# Stepwise mutation of an antibody Fv against a helix-turn-helix regulator

The starting design is an antibody Fv modelled against a mostly helical surface of a helix-turn-helix transcriptional regulator from Lactobacillaceae. All structures and binding effects are computed, not measured, and may be mistaken.

Target: MSFKDDIKTLRRQSNLTQEALAQKLHVTRQTVSTWETGKNMPSLETLHALSQLFNISLEKLLFNEEIAMKKDNIVVGLLV

Starting design: VH: QVQLVQSGGGVVQPGRSLKLSCLASGYTNDSYFMNWVKQRPGRGLEWIGRILWKFGPIHYNQDFKDRFTISRDKSKNTLYLQMNSLRPEDTAVYYCARDQDGNLDDWGQGTLVTVSS VL: DIQMTQSPSTLSASVGDRVTITCKASENIDDELSWYQQKPGKAPKLLIYGASNLQTGVPSRFSGSGSGTDFTLTISSLQPDDFATYYCGQLERAPGTFGQGTKVEVK

Backbone model:
Amino acid sequence: MSFKDDIKTLRRQSNLTQEALAQKLHVTRQTVSTWETGKNMPSLETLHALSQLFNISLEKLLFNEEIAMKKDNIVVGLLV
Amino acid sequence: QVQLVQSGGGVVQPGRSLKLSCLASGYTNDSYFMNWVKQRPGRGLEWIGRILWKFGPIHYNQDFKDRFTISRDKSKNTLYLQMNSLRPEDTAVYYCARDQDGNLDDWGQGTLVTVSS
Amino acid sequence: DIQMTQSPSTLSASVGDRVTITCKASENIDDELSWYQQKPGKAPKLLIYGASNLQTGVPSRFSGSGSGTDFTLTISSLQPDDFATYYCGQLERAPGTFGQGTKVEVK
């Protein structure tokens, strides 16, 4: 599970073309395409803008549910 | 082996409610939409709406938004369609289907709903 | 909303014929067009995605072409298994929309 799949589905949920998303984020359409193909990651500033645009926490945007569950299990194990 | 198994159909009187279920199995990725599609007898396909499985936001066809509600239970891997105030024109086969990249690549077997007196 | 218009509505053909079905979108959808096949009593099946890409397990006699607003599904040599109804659809932008369908039936 990766950011590339999440960003693409979130963009489609917002009914935005790659060009429209790029305009909102002040980047090129080609830059958005590189995110969706997994070739690049957005900057931290752009990730924050994406989090606000999609109304999704940065944690959910960057991590899948499976990774979060494993992290929670490790924390519980350390406390026991 | 990806599979969508539907249930919950039947014959109901006008004005009543019905909840359809679609059980998903075999998916390892949760970055997709689950869709509901209506097909009246002898008619074409009509999109009802979709839910973004991972995050929960929903799109509706406006023709259905006031009477139909899409939901899911991630712990049961089940998609739902709640249909209220049913009318004879809601008589149809209802399909669930997965959309990952703008194409419905997996379909359930369909559930018949018949609304008649 | 993006309207999808298929032509023809019904097509009579014989085994071995070359069959062509067209789909027109009311606005530019680039290559975001899929084709589906449906046989009586069964769910639709994805044939073509991204206008021209064959879904796994679909015979090579099926092909898709087009971009923008005009799209074509072609069956190069019709087989008995190909008598069915065909739909184009787009789901890149909500609401998702389908063409009205093209029934391919025995001549």

Numbering is sequential along each chain. Heavy-chain CDR-H1 and CDR-H2 cover the target helix from Asp5 to Gln13, CDR-H3 pairs with target Lys8 and Arg12, and light-chain CDR-L3 meets target Arg11, Arg12 and Asn15. Each step mutates the template, the best design so far.

## Step 1: heavy-chain F55M and P57L, light-chain L91Y

Heavy-chain Phe55 rests against target Asp6, Leu10, Ile56 and Lys60, and heavy-chain Pro57 against target Gln13. The light-chain Leu91 backbone hydrogen-bonds to target Arg12. As a result of these mutations, predicted affinity decreases sharply, and the template stays. The variant cannot be placed reliably, leaving the cause unresolved.

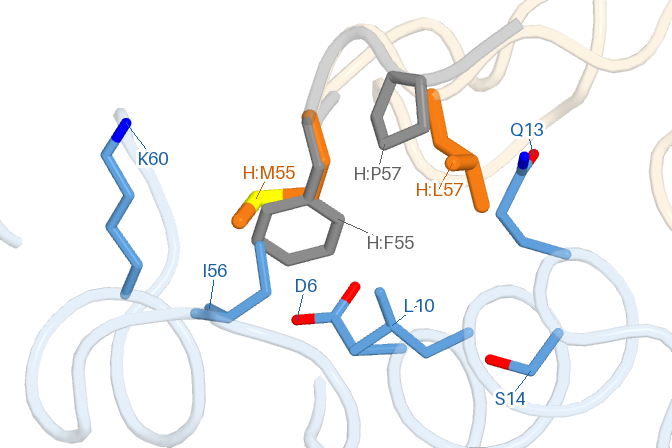
Heavy-chain F55M and P57L overlaid on the earlier pose near target Leu10, Gln13 and Ile56, with old side chains gray, new ones orange and target residues blue. Only one of the repeated predictions is pictured each time, with dashes for its possible hydrogen bonds; the text goes by what most predictions agree on, which may be fewer bonds.

## Step 2: heavy-chain F33L

Heavy-chain Phe33 contacts target Thr9, Arg12 and Gln13. F33L improves predicted binding and enters the template. Leucine touches only target Gln13, which gains hydrogen bonds to heavy-chain Arg50 and the Pro57 backbone while losing some contact with heavy-chain Pro57 and His59. The smaller side chain may let this polar network settle more favorably.

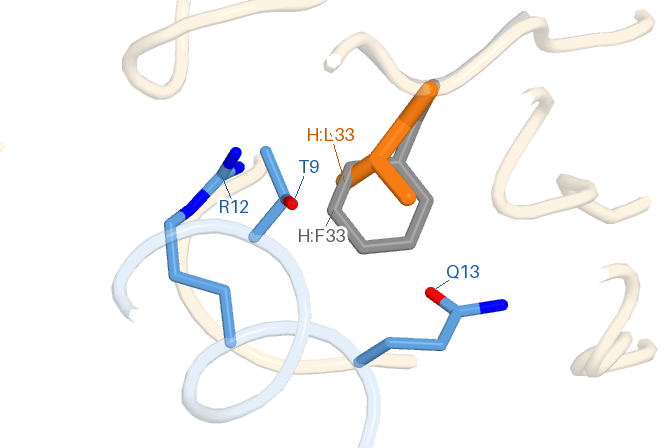
Heavy-chain F33L beside target Thr9, Arg12 and Gln13.

## Step 3: heavy-chain F55S and P57L, light-chain R93Q

Heavy-chain Phe55 covers target Leu10 and Ile56, the heavy-chain Pro57 backbone bonds to target Gln13, and light-chain Arg93 grazes target Asn15. With these mutations introduced, predicted affinity falls steeply, and they are discarded. No dependable pose emerges. Losing the aromatic ring or the rigid proline could explain both this result and step 1.

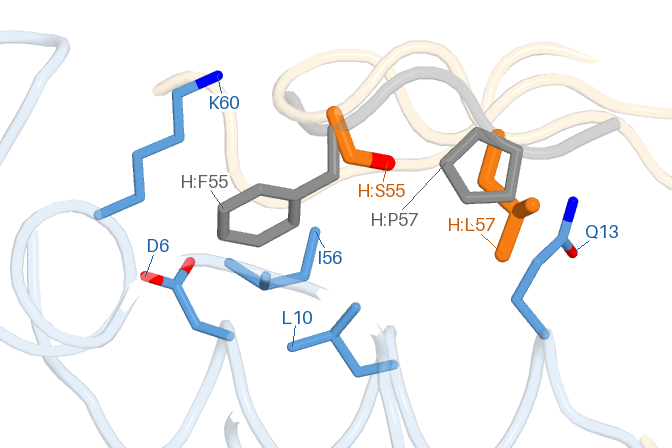
Heavy-chain F55S and P57L overlaid on the earlier pose near target Leu10, Gln13 and Ile56.

## Step 4: heavy-chain S31D, light-chain R93K

Heavy-chain Ser31 touches target Asp5 and hydrogen-bonds to Asp6, while light-chain Arg93 skims target Asn15. When both mutations are modelled, the complex is destabilized, so neither is kept. Lysine remains peripheral, but the new aspartate loses the hydrogen bond and sits near both target carboxylates, suggesting repulsion.

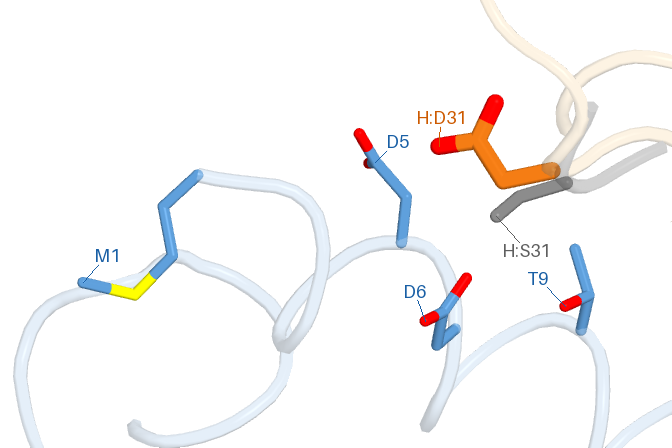
Heavy-chain S31D beside target Asp5 and Asp6.

## Step 5: light-chain L91I and R93M

Light-chain Leu91 bonds to target Arg12 through its backbone, and light-chain Arg93 hardly reaches target Asn15. These CDR-L3 mutations strengthen predicted binding and join the template. Isoleucine preserves the backbone bond, while methionine lies against target Asn15. That added packing may help, although neither mutation is tested alone.

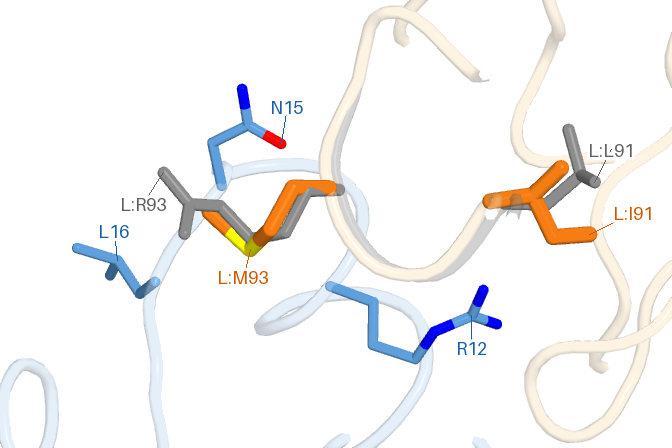
Light-chain L91I and R93M beside target Arg12, Asn15 and Leu16.

## Step 6: heavy-chain L52I and P57Q, light-chain E32Q

Heavy-chain Leu52 contacts target Thr9, Leu10 and Gln13, the last also bonded by the heavy-chain Pro57 backbone. Light-chain Glu32 has no persistent contact. After these mutations, predicted affinity holds, and the template stays. Isoleucine keeps leucine's partners, and heavy-chain Gln57 adds a hydrogen bond to the target Phe54 backbone without evident net benefit.

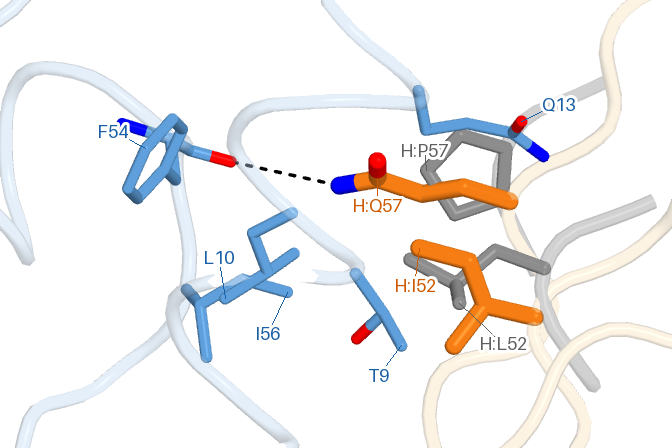
Heavy-chain L52I and P57Q beside target Thr9, Leu10, Gln13 and Phe54.

## Step 7: heavy-chain P57Y

Heavy-chain Pro57 offers a backbone hydrogen bond to target Gln13. P57Y weakens predicted binding and is dropped. Yet tyrosine retains that bond, packs against target Leu10 and Ile56, and bonds to the backbones of target Phe54 and Asn55. These contacts do not explain the decline.

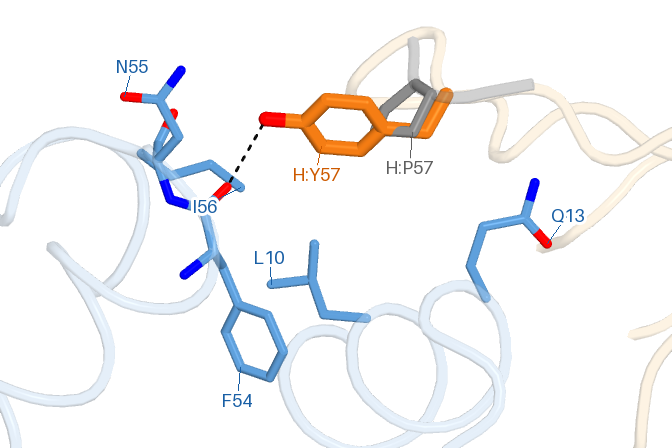
Heavy-chain P57Y among target Leu10, Gln13, Phe54, Asn55 and Ile56.

## Step 8: heavy-chain L52I, light-chain D30E

Heavy-chain Leu52 sits on target Thr9, Leu10 and Gln13, whereas light-chain Asp30 lacks a stable partner. With both mutations introduced, computed affinity holds steady, and neither is adopted. Isoleucine covers the same residues and glutamate stays unengaged, consistent with conservative exchanges.

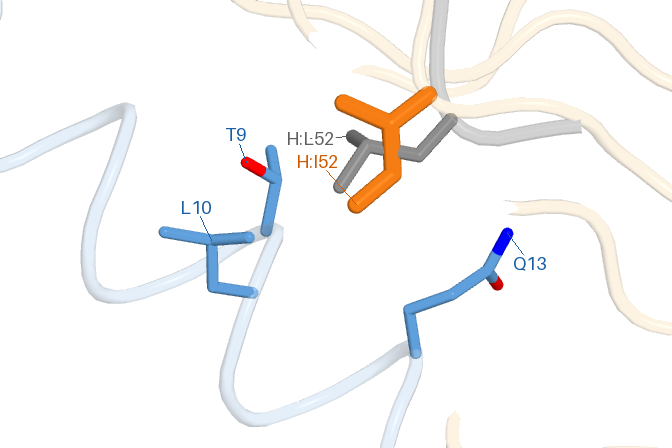
Heavy-chain L52I beside target Thr9, Leu10 and Gln13.

## Step 9: heavy-chain S31A, H59Y and D99A

Heavy-chain Ser31 and His59 hydrogen-bond to target Asp6 and the Gln13 backbone, respectively, and heavy-chain Asp99 forms a salt bridge with target Arg12. When the mutations are modelled, the complex is strongly destabilized, and the template stays. All these bonds disappear, as does the one from light-chain Ile91 to target Arg12. Tyrosine's new packing against target Asn15 apparently cannot compensate.

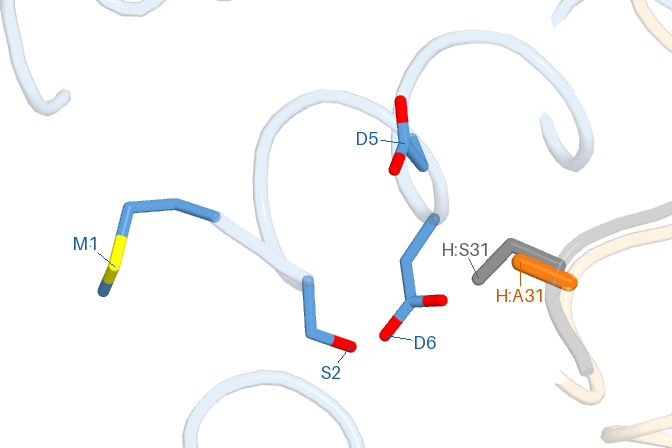
Heavy-chain S31A beside target Asp5 and Asp6.

## Step 10: heavy-chain L52I and N103S

Heavy-chain Leu52 meets target Thr9, Leu10 and Gln13, while heavy-chain Asn103 makes no lasting contact. These CDR-H2 and CDR-H3 mutations leave predicted binding as it is and are not retained. Both positions behave as before, and heavy-chain Leu33 shifts from target Gln13 to Thr9, seemingly an even trade.

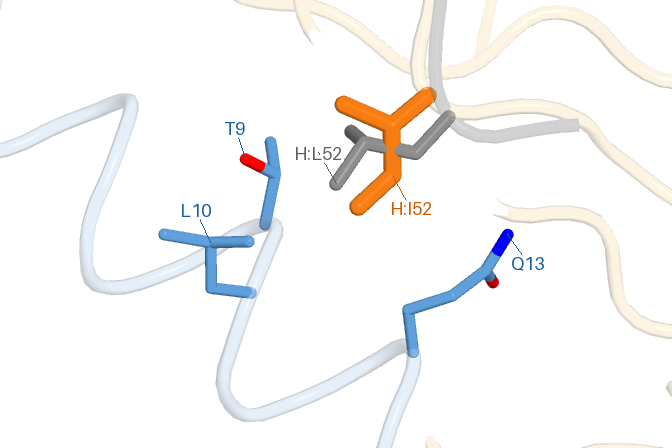
Heavy-chain L52I with target Thr9, Leu10 and Gln13.

## Step 11: heavy-chain L33Q

Heavy-chain Leu33 leans on target Gln13. As a result of L33Q, predicted affinity decreases greatly, so leucine stays. The variant's pose is uncertain, but burying a polar amide where a hydrocarbon sat is plausibly costly.

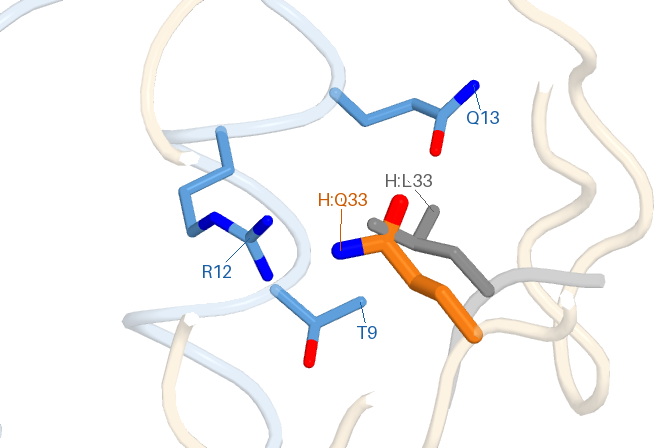
Heavy-chain L33Q with target Thr9, Arg12 and Gln13.

## Step 12: heavy-chain L52I, P57Q and H59S

Heavy-chain Leu52, Pro57 and His59 converge on target Gln13, with the histidine bonding only to its backbone. The combination improves predicted binding and becomes the template. Isoleucine and glutamine keep the earlier contacts, while serine hydrogen-bonds to both backbone and side chain of target Gln13. The other two mutations appear in the neutral step 6, so serine may be decisive, though perhaps only alongside them.

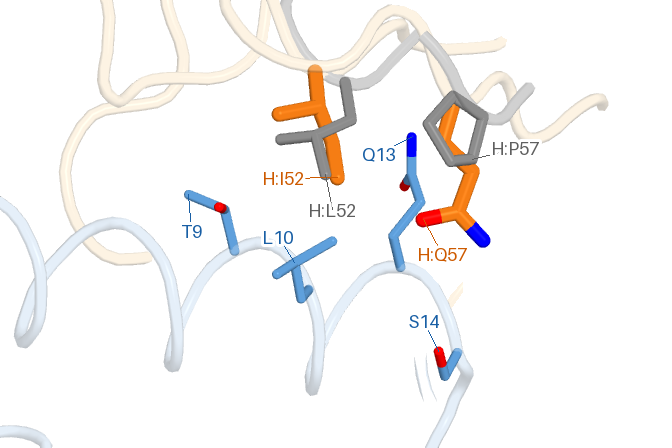
Heavy-chain L52I and P57Q beside target Thr9, Leu10, Gln13 and Ser14.

## Step 13: heavy-chain N103S, light-chain D30E

Neither heavy-chain Asn103 nor light-chain Asp30 consistently touches the target. With both mutations introduced, expected affinity is essentially unchanged, and the template stays. The replacements also find no partner, which probably explains the result.

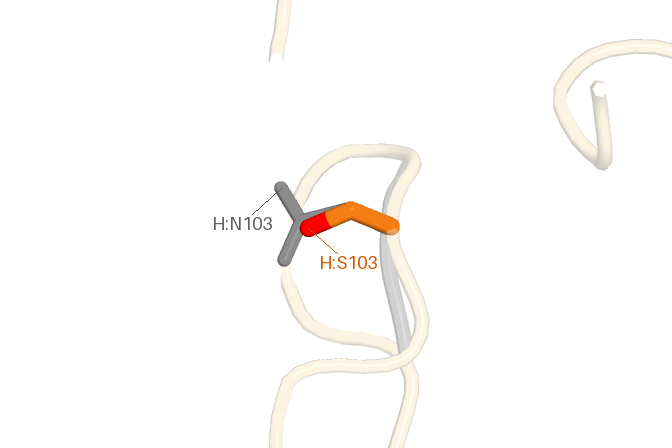
Heavy-chain N103S, with the old binder overlaid on the new pose and no target residue near enough to draw.

## Step 14: heavy-chain N29S, light-chain D30E and E32Q

Heavy-chain Asn29 and light-chain Asp30 and Glu32 all lack regular target contact in this template. When the mutations are modelled, the complex is stabilized, and all are carried forward. No new contact accounts for the gain, and no single mutation can be credited.

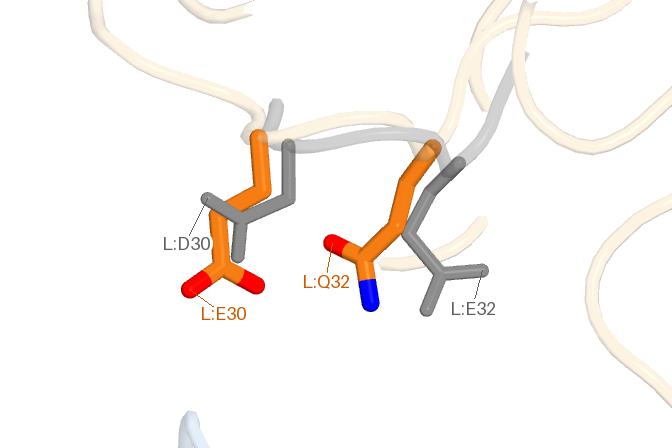
Light-chain D30E and E32Q, with no target residue near enough to draw.

## Step 15: heavy-chain S31R

Heavy-chain Ser31 hydrogen-bonds to target Asp6. This CDR-H1 mutation greatly weakens predicted binding and is discarded. Arginine lies against target Ser2 and Asp5 but forms no salt bridge and loses the hydrogen bond. A short, well-placed donor seems to matter more here than opposite charge.

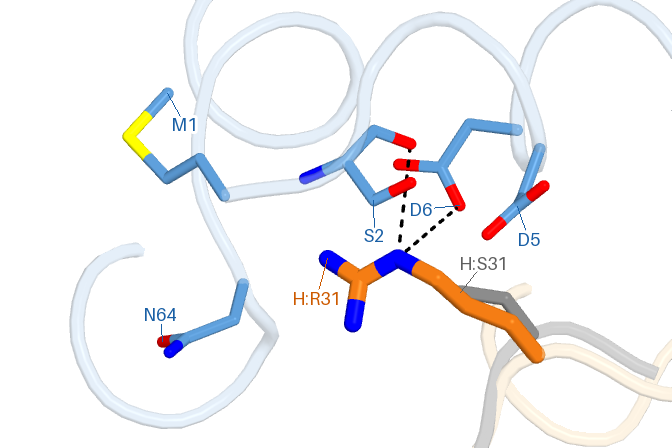
Heavy-chain S31R beside target Ser2, Asp5 and Asp6.

## Step 16: light-chain M93S

Light-chain Met93 now spans target Asn15 and Leu16. As a result of M93S, predicted affinity decreases, so methionine stays. Serine only brushes target Asn15 and is probably too short to cover this loop.

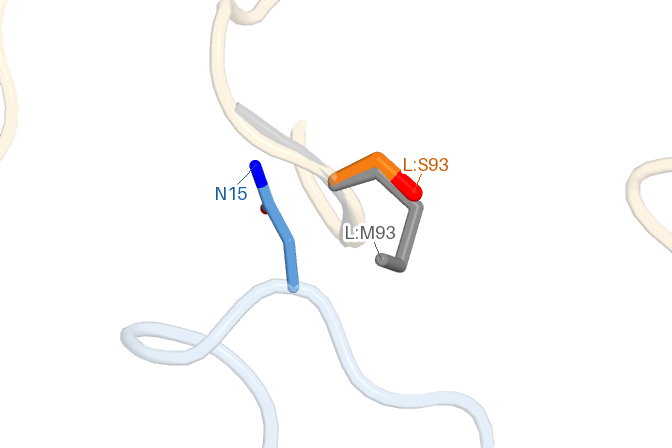
Light-chain M93S near target Asn15, with the old binder overlaid on the new pose.

## Step 17: heavy-chain D99E

Heavy-chain Asp99 pairs with target Arg12. D99E markedly weakens predicted binding and is not kept. The salt bridge survives, but heavy-chain Ser31, Arg50 and Ser59 lose hydrogen bonds to target Asp6, the Arg12 backbone and Gln13, respectively. The extra methylene may push the surrounding interface out of alignment.

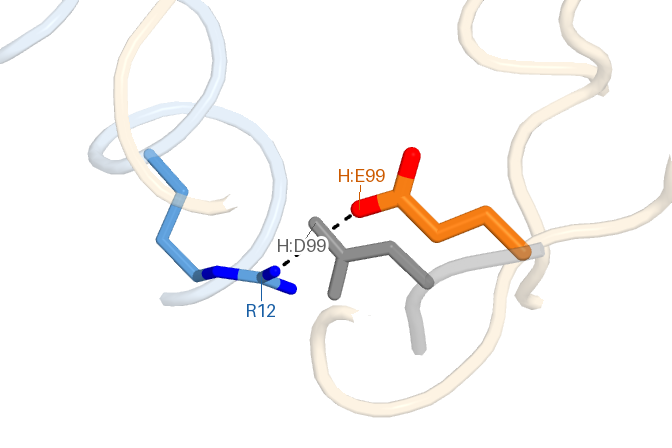
Heavy-chain D99E beside target Arg12.

## Final design

The best design is the template from step 14, predicted to bind far better than the start, with a confidently modelled interface. It carries heavy-chain N29S, F33L, L52I, P57Q and H59S, and light-chain D30E, E32Q, L91I and R93M.

Final sequence: VH: QVQLVQSGGGVVQPGRSLKLSCLASGYTSDSYLMNWVKQRPGRGLEWIGRIIWKFGQISYNQDFKDRFTISRDKSKNTLYLQMNSLRPEDTAVYYCARDQDGNLDDWGQGTLVTVSS VL: DIQMTQSPSTLSASVGDRVTITCKASENIEDQLSWYQQKPGKAPKLLIYGASNLQTGVPSRFSGSGSGTDFTLTISSLQPDDFATYYCGQIEMAPGTFGQGTKVEVK

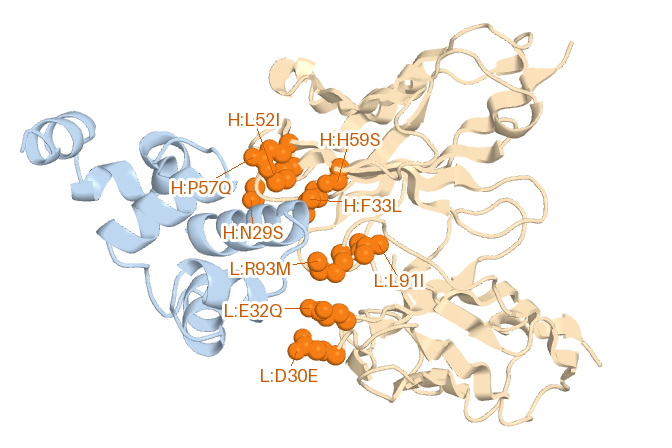
The final complex, with the target pale blue, the binder pale orange and side chains that differ from the start as orange spheres.

## What the predictions favor

Along the target helix, the predictions favor compact hydrophobic side chains: leucine at heavy-chain 33, and leucine or isoleucine at heavy-chain 52. Heavy-chain Phe55, over target Leu10 and Ile56, appears worth keeping, although it is never mutated alone. At light-chain 93, methionine's long, uncharged side chain suits target Asn15 and Leu16.

The favored polar contacts use short side chains, with heavy-chain Ser31, Ser59 and Asp99 meeting target Asp6, Gln13 and Arg12, respectively. Heavy-chain Arg50, Lys54 and Asp101 and light-chain Glu92 supply further hydrogen bonds or salt bridges but remain untested.

On the heavy chain, the predictions disfavor charge at position 31, glutamine at 33, tyrosine at 57 and a longer acid at 99. Fit appears to matter more than added contact.